# A minibinder on the sheet and helices of a BolA-like protein

The binder covered a patch of a BolA-like protein from Trypanosomatidae where a β-sheet, an adjoining loop and a helical surface meet. The patch mixes aromatic and aliphatic side chains with polar groups and accessible backbone.

Target sequence: MFRVAPRLLAAYTAADIQAKLESSEALKPVQSVRVVDVSAGCGSFFNIDIVSPVFQGKSLIQQHRLVNSVLEEEISTIHGFTLNTKSK

Starting minibinder, 89 residues: SFLAIYKRVILDMIRRLSRRIRAPGAPAPEELRRELDLVERRETAAMERLFRERRGGGDRAEREEFEVAMWNLQNSFRVLRRDIAALEQ

A model of the two together, with the target as the first chain:
């Protein structure tokens, strides 16, 4: 049997990330969240789409920084993500 | 856009590096760190060159996309270095 690499780096699912974004006080009200694991379920790469009026009046950097602050723990363990923020 | 470059080019490279770090027979951690340093410097310089060469240098939206892409690039390499450090534990 081949030795398998450790799985220490796949700590979060798309559902975990979605739930965290939807429950975050900093992002309320959250109109929609879509999180897709684009690493074939390995939890290494995610595409994140989030719509919230909280983004209105904020620059792109401010919007991304806000989401990154909510996902601080998750970002420290995943290899990459794409983030699309809209105020609708 | 610079966010699109990060999504298509940089993340694909990060995926390949991640697989390399985990692969059986991977180089020693020191060699992996040297490789990451070289790749990060190369990609950082390429992104900076692309930004300088765009005539829309006064476009605030483009500058902000560039800054976000650079932060994401740096963050991805930080995580890869944590992966290497974990191999030594």
């Amino acid at each position: 049997m081949f030795r398998v690499a450790p799985r220490l780096l796949a700590a979060y699912t798309a559902a975990d990330i979605q739930a965290k974004l939807e429950s975050s006080e900093a992002l309320k009200p959250v109109q929609s969240v879509r999180v897709v694991d684009v690493s074939a379920g390995c939890g290494s790469f995610f595409n994140i789409d989030i719509v919230s009026p909280v983004f209105q009046g904020k620059s792109l950097i401010q919007q991304h920084r806000l989401v990154n602050s909510v996902l601080e723990e998750e970002i420290s363990t995943i290899h990459g993500f794409t983030l699309n923020t809209k105020s609708k | 856009s610079f966010l699109a470059i990060y999504k298509r080019v940089i993340l694909d490279m990060i995926r390949r590096l991640s697989r390399r770090i985990r692969a059986p027979g991977a180089p020693a951690p020191e060699e992996l760190r040297r490789e990451l340093d070289l790749v990060e410097r190369r990609e950082t310089a390429a992104m900076e060159r692309l930004f300088r060469e765009r005539r829309g240098g006064g476009d605030r939206a483009e500058r902000e996309e560039f800054e976000v892409a650079m932060w994401n690039l740096q963050n991805s390499f930080r995580v890869l270095r944590r992966d290497i450090a974990a191999l030594e534990q």

Every structure and every effect on binding described here was computed, and none was measured.

At the start, helix 1 of the binder lay on the sheet, near target Phe45 and Thr82. Helix 3 ran from target Leu60 and Ile61 to the loop carrying target His79. A script chose the mutations, and each mutant was built from the running best and compared with it.

## Helix 3 and the target's His79 loop

A61D left predicted binding about the same, and the starting design remained the running best. Neither alanine nor aspartate kept up a contact with the target from this position in helix 3, so the added charge probably had little to act on.

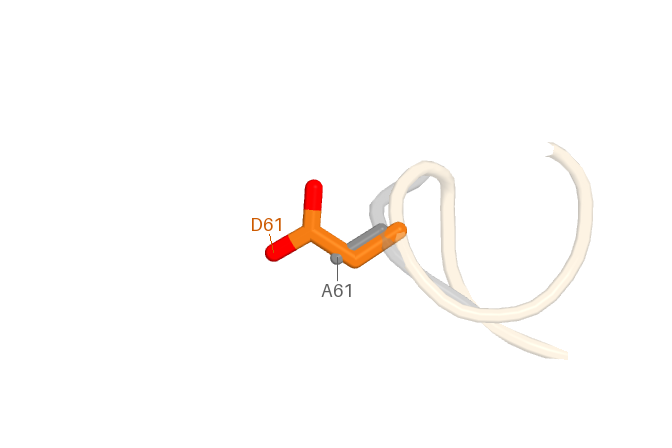
A61D, with the old side chain gray and the new one orange; target residues, blue in the close-ups, are too distant to be drawn here. Only one of the repeated predictions is pictured each time, with dashes for its possible hydrogen bonds; the text follows the consensus of the predictions, so the two can differ.

For R82K, the predicted effect was positive, and this mutant became the running best. Binder Lys82, late in helix 3, hydrogen-bonded to the backbone of target Ser76 just as arginine had. Nearby, binder Asn75 gained a hydrogen bond to the backbone of target Ile75. Lysine keeps the positive charge in a smaller end group, which may have let the helix settle better against this stretch of backbone.

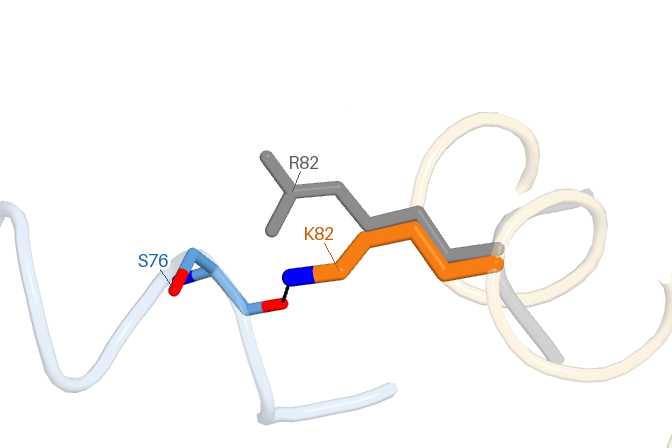
R82K beside target Ser76.

K7V+D83N was predicted to impair binding severely and was discarded. Binder Lys7 had rested against target Thr82, and binder Asp83 had hydrogen-bonded to target His79. The mutant could not be placed reliably on the target, so its contacts are unknown. Valine lacks lysine's reach and asparagine lacks aspartate's charge, and either loss could have been responsible.

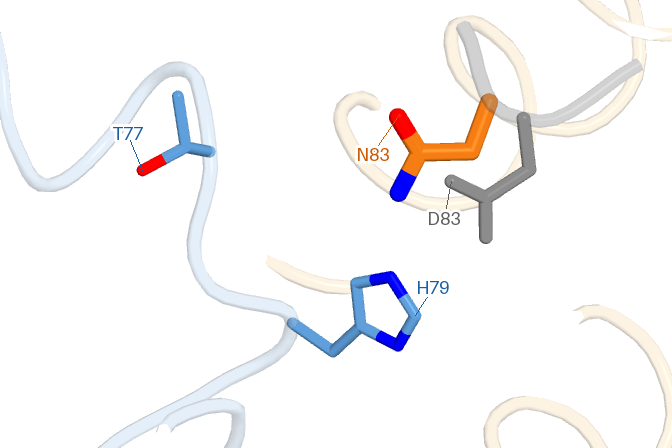
D83N with target Thr77 and His79.

S76L had a large negative predicted effect and was also dropped. The binder's Ser76, in helix 3, had formed a hydrogen bond with the backbone of target His79; with leucine, no dependable complex emerged. A leucine side chain cannot make that bond and needs more room, which suggests that a small polar residue suited this close approach to the loop.

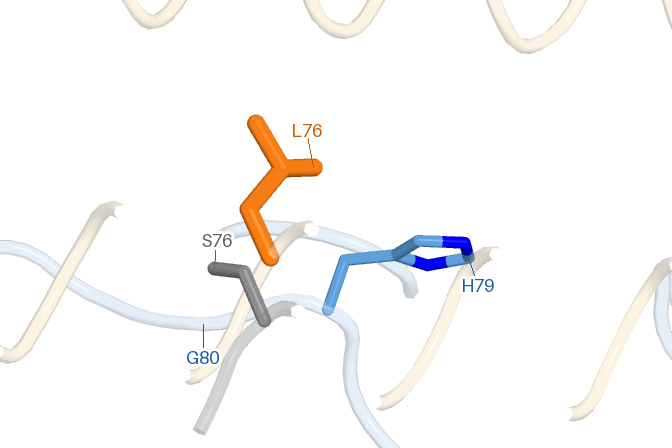
S76L next to target His79 and Gly80.

With N72D, the predicted effect was essentially neutral, so the running best kept its asparagine. Binder Asn72 had only grazed target Phe81, and the aspartate only grazed target His64. The binder shifted, bringing its Ser18 into packing and hydrogen bonding with target His79. Meanwhile binder Lys7, Leu11 and Trp71 lost their contacts with target Thr82, Gly80 and Phe81, respectively. The gains and losses may have roughly cancelled.

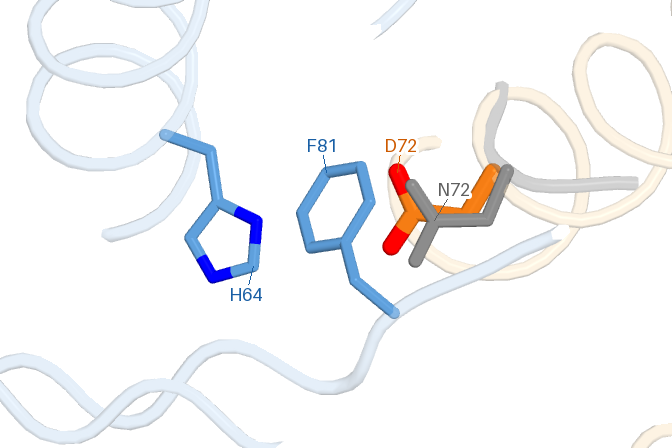
N72D with target His64 and Phe81.

## Helix 1 along the sheet

Y6R was predicted to impair binding greatly and was not kept. Binder Tyr6 had made only glancing contact with target His79, Gly80 and Phe81, yet arginine left the binder without a credible placement. Such light contacts do not explain so large an effect, though a flexible, charged side chain may have suited the sheet less well than an aromatic ring.

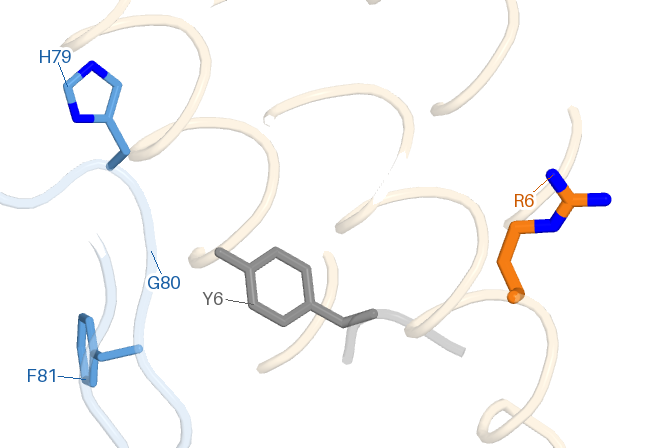
Y6R laid onto the earlier design's pose, with target His79, Gly80 and Phe81.

The predicted effect of R15K was negative, and arginine stayed. Both residues lay against target Phe45, but in the mutant, binder Trp71 on helix 3 lost its contact with target Phe81. Arginine's flat guanidinium group may have been the better partner for an aromatic ring, helping to hold the binder's orientation. The same exchange had been favorable at binder position 82, so even a conservative substitution depends on its surroundings.

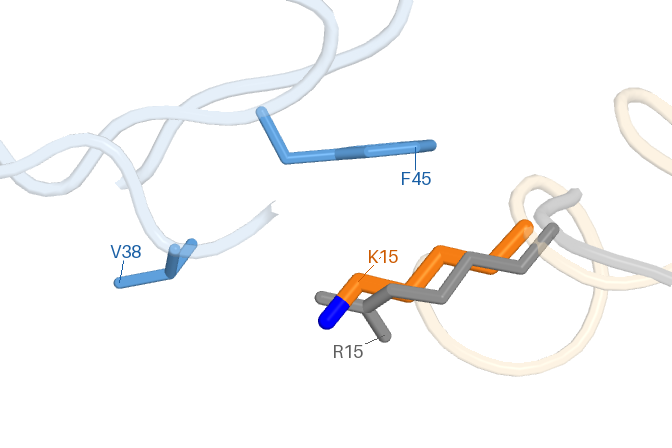
R15K near target Val38 and Phe45.

L11Q was predicted to impair binding, leaving the running best unchanged. Binder Leu11 had covered target Phe45 and Gly80, whereas glutamine reached only Phe45. Binder Trp71 also left target Phe81, and binder Asn75 lost its bond to the backbone of target Ile75. New contacts, from binder Tyr6 to target Thr82 and from binder Arg15 to the backbone of target Val38, apparently did not compensate. A polar amide was probably a poorer match for this nonpolar patch.

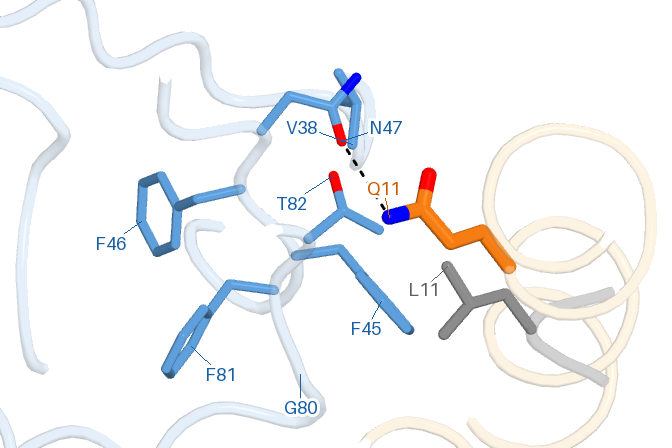
L11Q among target residues including Val38, Phe45, Gly80 and Thr82.

L3Q was predicted to improve binding greatly, and it joined R82K in the running best. Binder Leu3 had made no lasting contact with the target. Glutamine lay against target Thr82 and hydrogen-bonded to the backbone of target Leu83.

The binder also moved. Its Tyr6 and Lys7 gained contact with target Phe45 while its Ile14 and Arg15 left that ring; binder Lys7 reached target Val38, and binder Leu11 left target Gly80. A glutamine amide can pair with a strand's free backbone groups, and here it plausibly anchored the start of helix 1 in a new position.

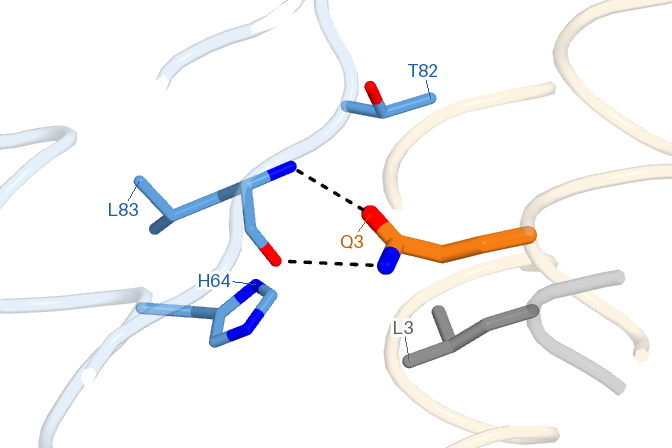
L3Q with target His64, Thr82 and Leu83.

## The packing faces of both binder helices

V68Y had a strongly negative predicted effect and was rejected. Binder Val68, in helix 3, had nestled against target Ile61 and His64, and the tyrosine mutant had no well-defined bound arrangement. The likeliest reading is steric: a space between helices that fitted valine could not take a large aromatic ring.

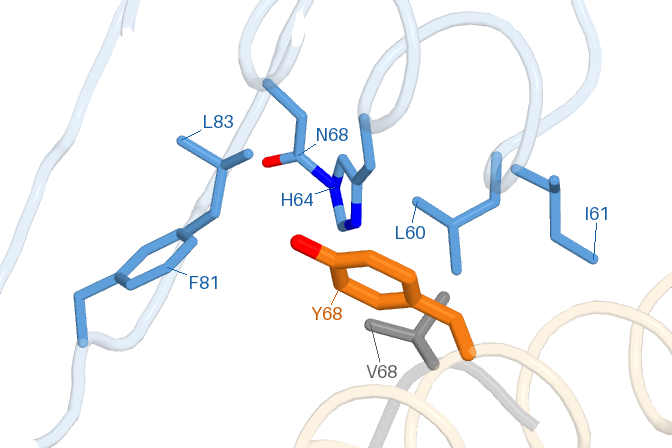
V68Y amid target residues including Leu60, Ile61, His64 and Asn68.

Y6R+S18Q was predicted to impair binding sharply and went no further. By now binder Tyr6 rested on target Phe45, while binder Ser18 merely brushed target Leu8. No trustworthy placement was found for the mutant. Losing the contact between aromatic rings is a reasonable explanation, since Y6R alone had been damaging, but that was in an earlier pose and S18Q may have contributed.

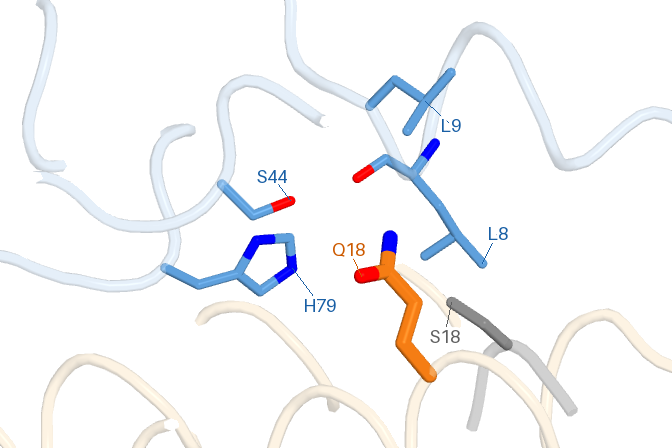
S18Q laid onto the earlier design's pose, with target Leu8, Leu9, Ser44 and His79.

For E64W+V79H, the predicted effect was large and negative, and neither mutation was retained. Binder Glu64 had lain against target Leu60 and Ile61 and hydrogen-bonded to the Leu60 backbone. Binder Val79 had contacted target Thr77 and His79. The mutant's position on the target was uncertain. Both mutations put bulky rings at existing contacts, so crowding at either site could have unseated helix 3.

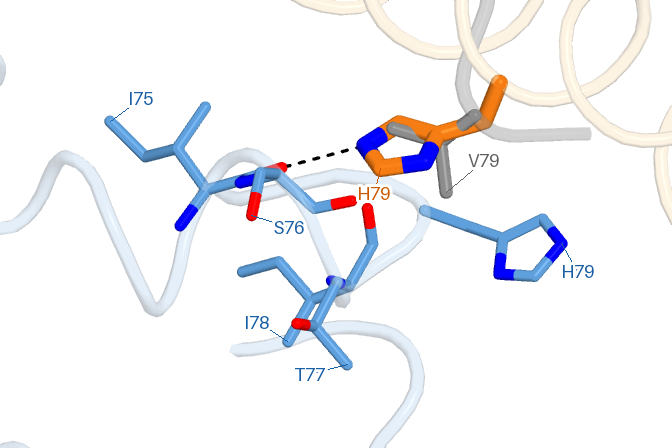
V79H beside the target stretch from Ile75 to His79.

K7H+L80A was predicted to impair binding heavily, so the running best stood. Histidine preserved the packing of binder Lys7 against target Val38, Phe45 and Thr82, but not its hydrogen bond to target Asn47. Alanine scarcely reached target His79, which binder Leu80 had pressed against, and binder Asp83 lost contact with target Leu8. Both helices gave something up, so the cost cannot be assigned to one mutation.

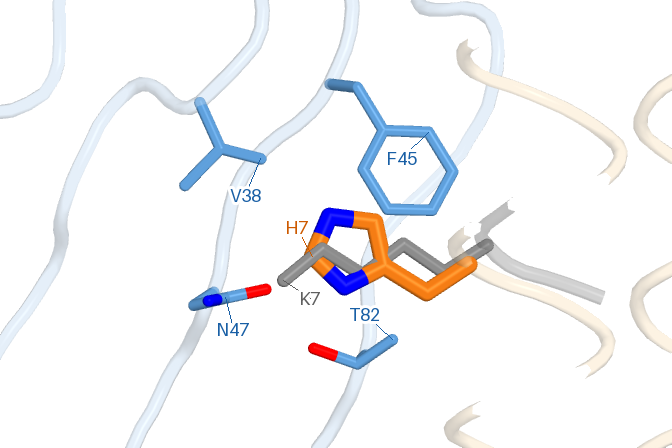
K7H with target Val38, Phe45, Asn47 and Thr82.

## The target's helical surface and the neighboring sheet

E64D+N72R had a positive predicted effect, and both mutations entered the running best. The shorter binder Asp64 still lay against target Leu60 and Ile61, although it lost glutamate's hydrogen bond to the backbone. Where binder Asn72 had just skimmed target Phe81, arginine packed against that ring and hydrogen-bonded to target His64 and Asn68. Binder Trp71 also gained contact with target Asn68, and binder Asn75 regained its bond to the backbone of target Ile75. These contacts suggest that arginine's reach was useful, but neither mutation was tested alone.

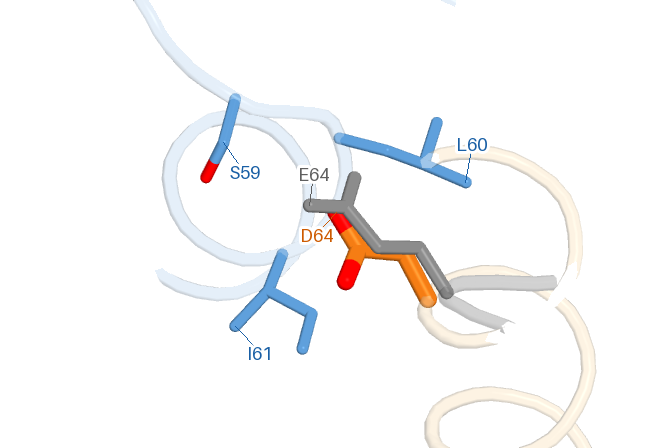
E64D next to target Ser59, Leu60 and Ile61.

K7Q+S18Q was predicted to impair binding by a wide margin and was set aside. Binder Lys7 had spanned target Val38, Phe45 and Thr82, but glutamine held only Thr82. Binder Ser18 had lacked a steady partner, whereas Gln18 hydrogen-bonded to target Ser44 and leaned on target His79.

The binder shifted toward its earlier contacts: its Ile14 and Arg15 returned to target Phe45, and its Leu11 to target Gly80. Binder Tyr6 left target Phe45, and binder Gln3 lost its hold on target Thr82 and Leu83. Either mutation, or both, may have undone the arrangement that came with L3Q.

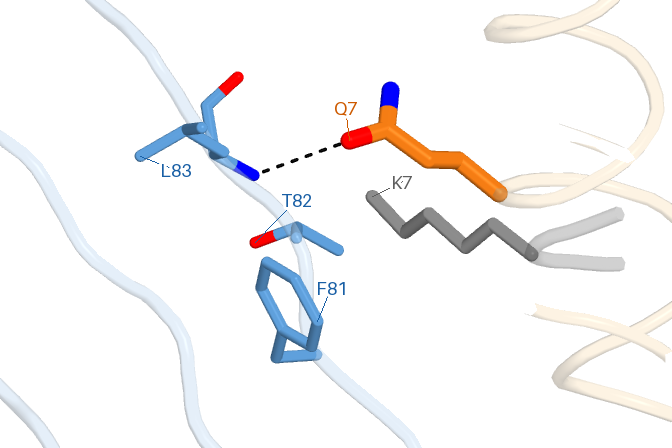
K7Q with the old binder laid onto the new pose, showing target Phe81, Thr82 and Leu83.

The predicted effect of E67L was strongly negative, and glutamate was kept. Binder Glu67 had rested on target Ile61, so leucine might have seemed a natural partner, yet the mutant could not be positioned with any certainty. That contact does not account for the result; the charge or unbranched shape of glutamate may have mattered.

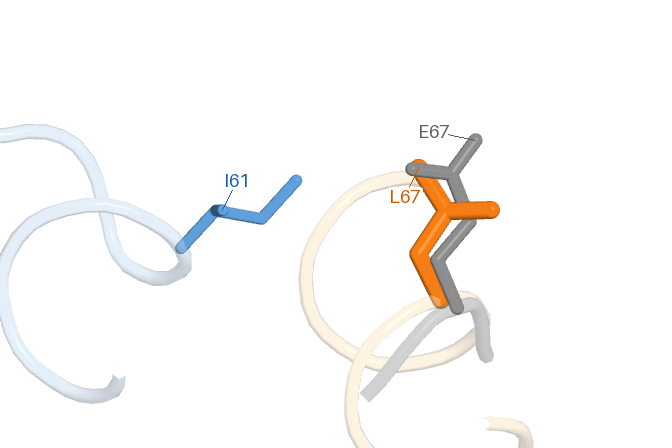
E67L beside target Ile61.

Q74L was predicted to impair binding severely and was not carried forward. Binder Gln74, in helix 3, had no persistent contact with the target, but the leucine mutant yielded no reliable complex. The contacts offer no explanation.

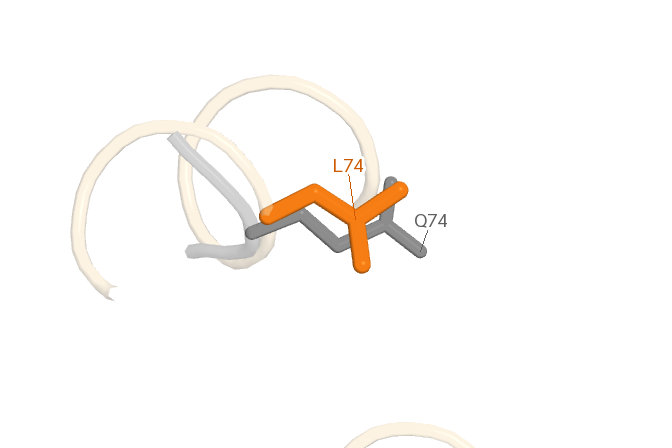
Q74L, with no target residue near enough to be drawn.

## The interface as a whole

The best design overall carried L3Q+E64D+N72R+R82K. It was predicted to bind far better than the starting design, and its interface was modelled with confidence.

Final sequence: SFQAIYKRVILDMIRRLSRRIRAPGAPAPEELRRELDLVERRETAAMERLFRERRGGGDRAERDEFEVAMWRLQNSFRVLRKDIAALEQ

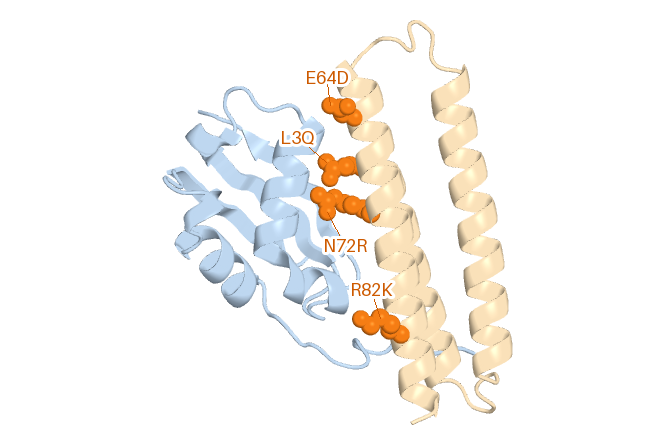
The whole final complex, with the target pale blue, the binder pale orange and the side chains that differ from the start as orange spheres.

On the sheet, the predictions favor a polar anchor followed by packing around target Phe45. Binder Gln3 supplied the anchor at the backbone of target Leu83 and gave the largest predicted gain. The aromatic Tyr6, long Lys7 and aliphatic Ile10 and Leu11 of the binder supplied the packing.

On the helical surface, they favor a compact valine at binder position 68, with acidic residues at 64 and 67 beside target Ile61. Binder Trp71 added a broad packing surface, and the long hydrogen-bond donor Arg72, favored together with Asp64, reached target His64 and Asn68.

Around the target's His79 loop, they favor side chains that bond to backbone, as binder Asn75, Ser76 and Lys82 did. Target His79 itself was surrounded by the binder's nonpolar Ile10, Ile14, Val79 and Leu80. It also hydrogen-bonded to binder Asp83, which formed a salt bridge with target Arg7.

The predictions argue against a large ring at binder position 68, arginine at 6, glutamine at 11, lysine at 15, and leucine in place of the polar residues at 67, 74 or 76. Replacing binder Lys7, Ser18, Val79, Leu80 or Asp83, or putting tryptophan at 64, also looks risky, although those changes were only seen in double mutants.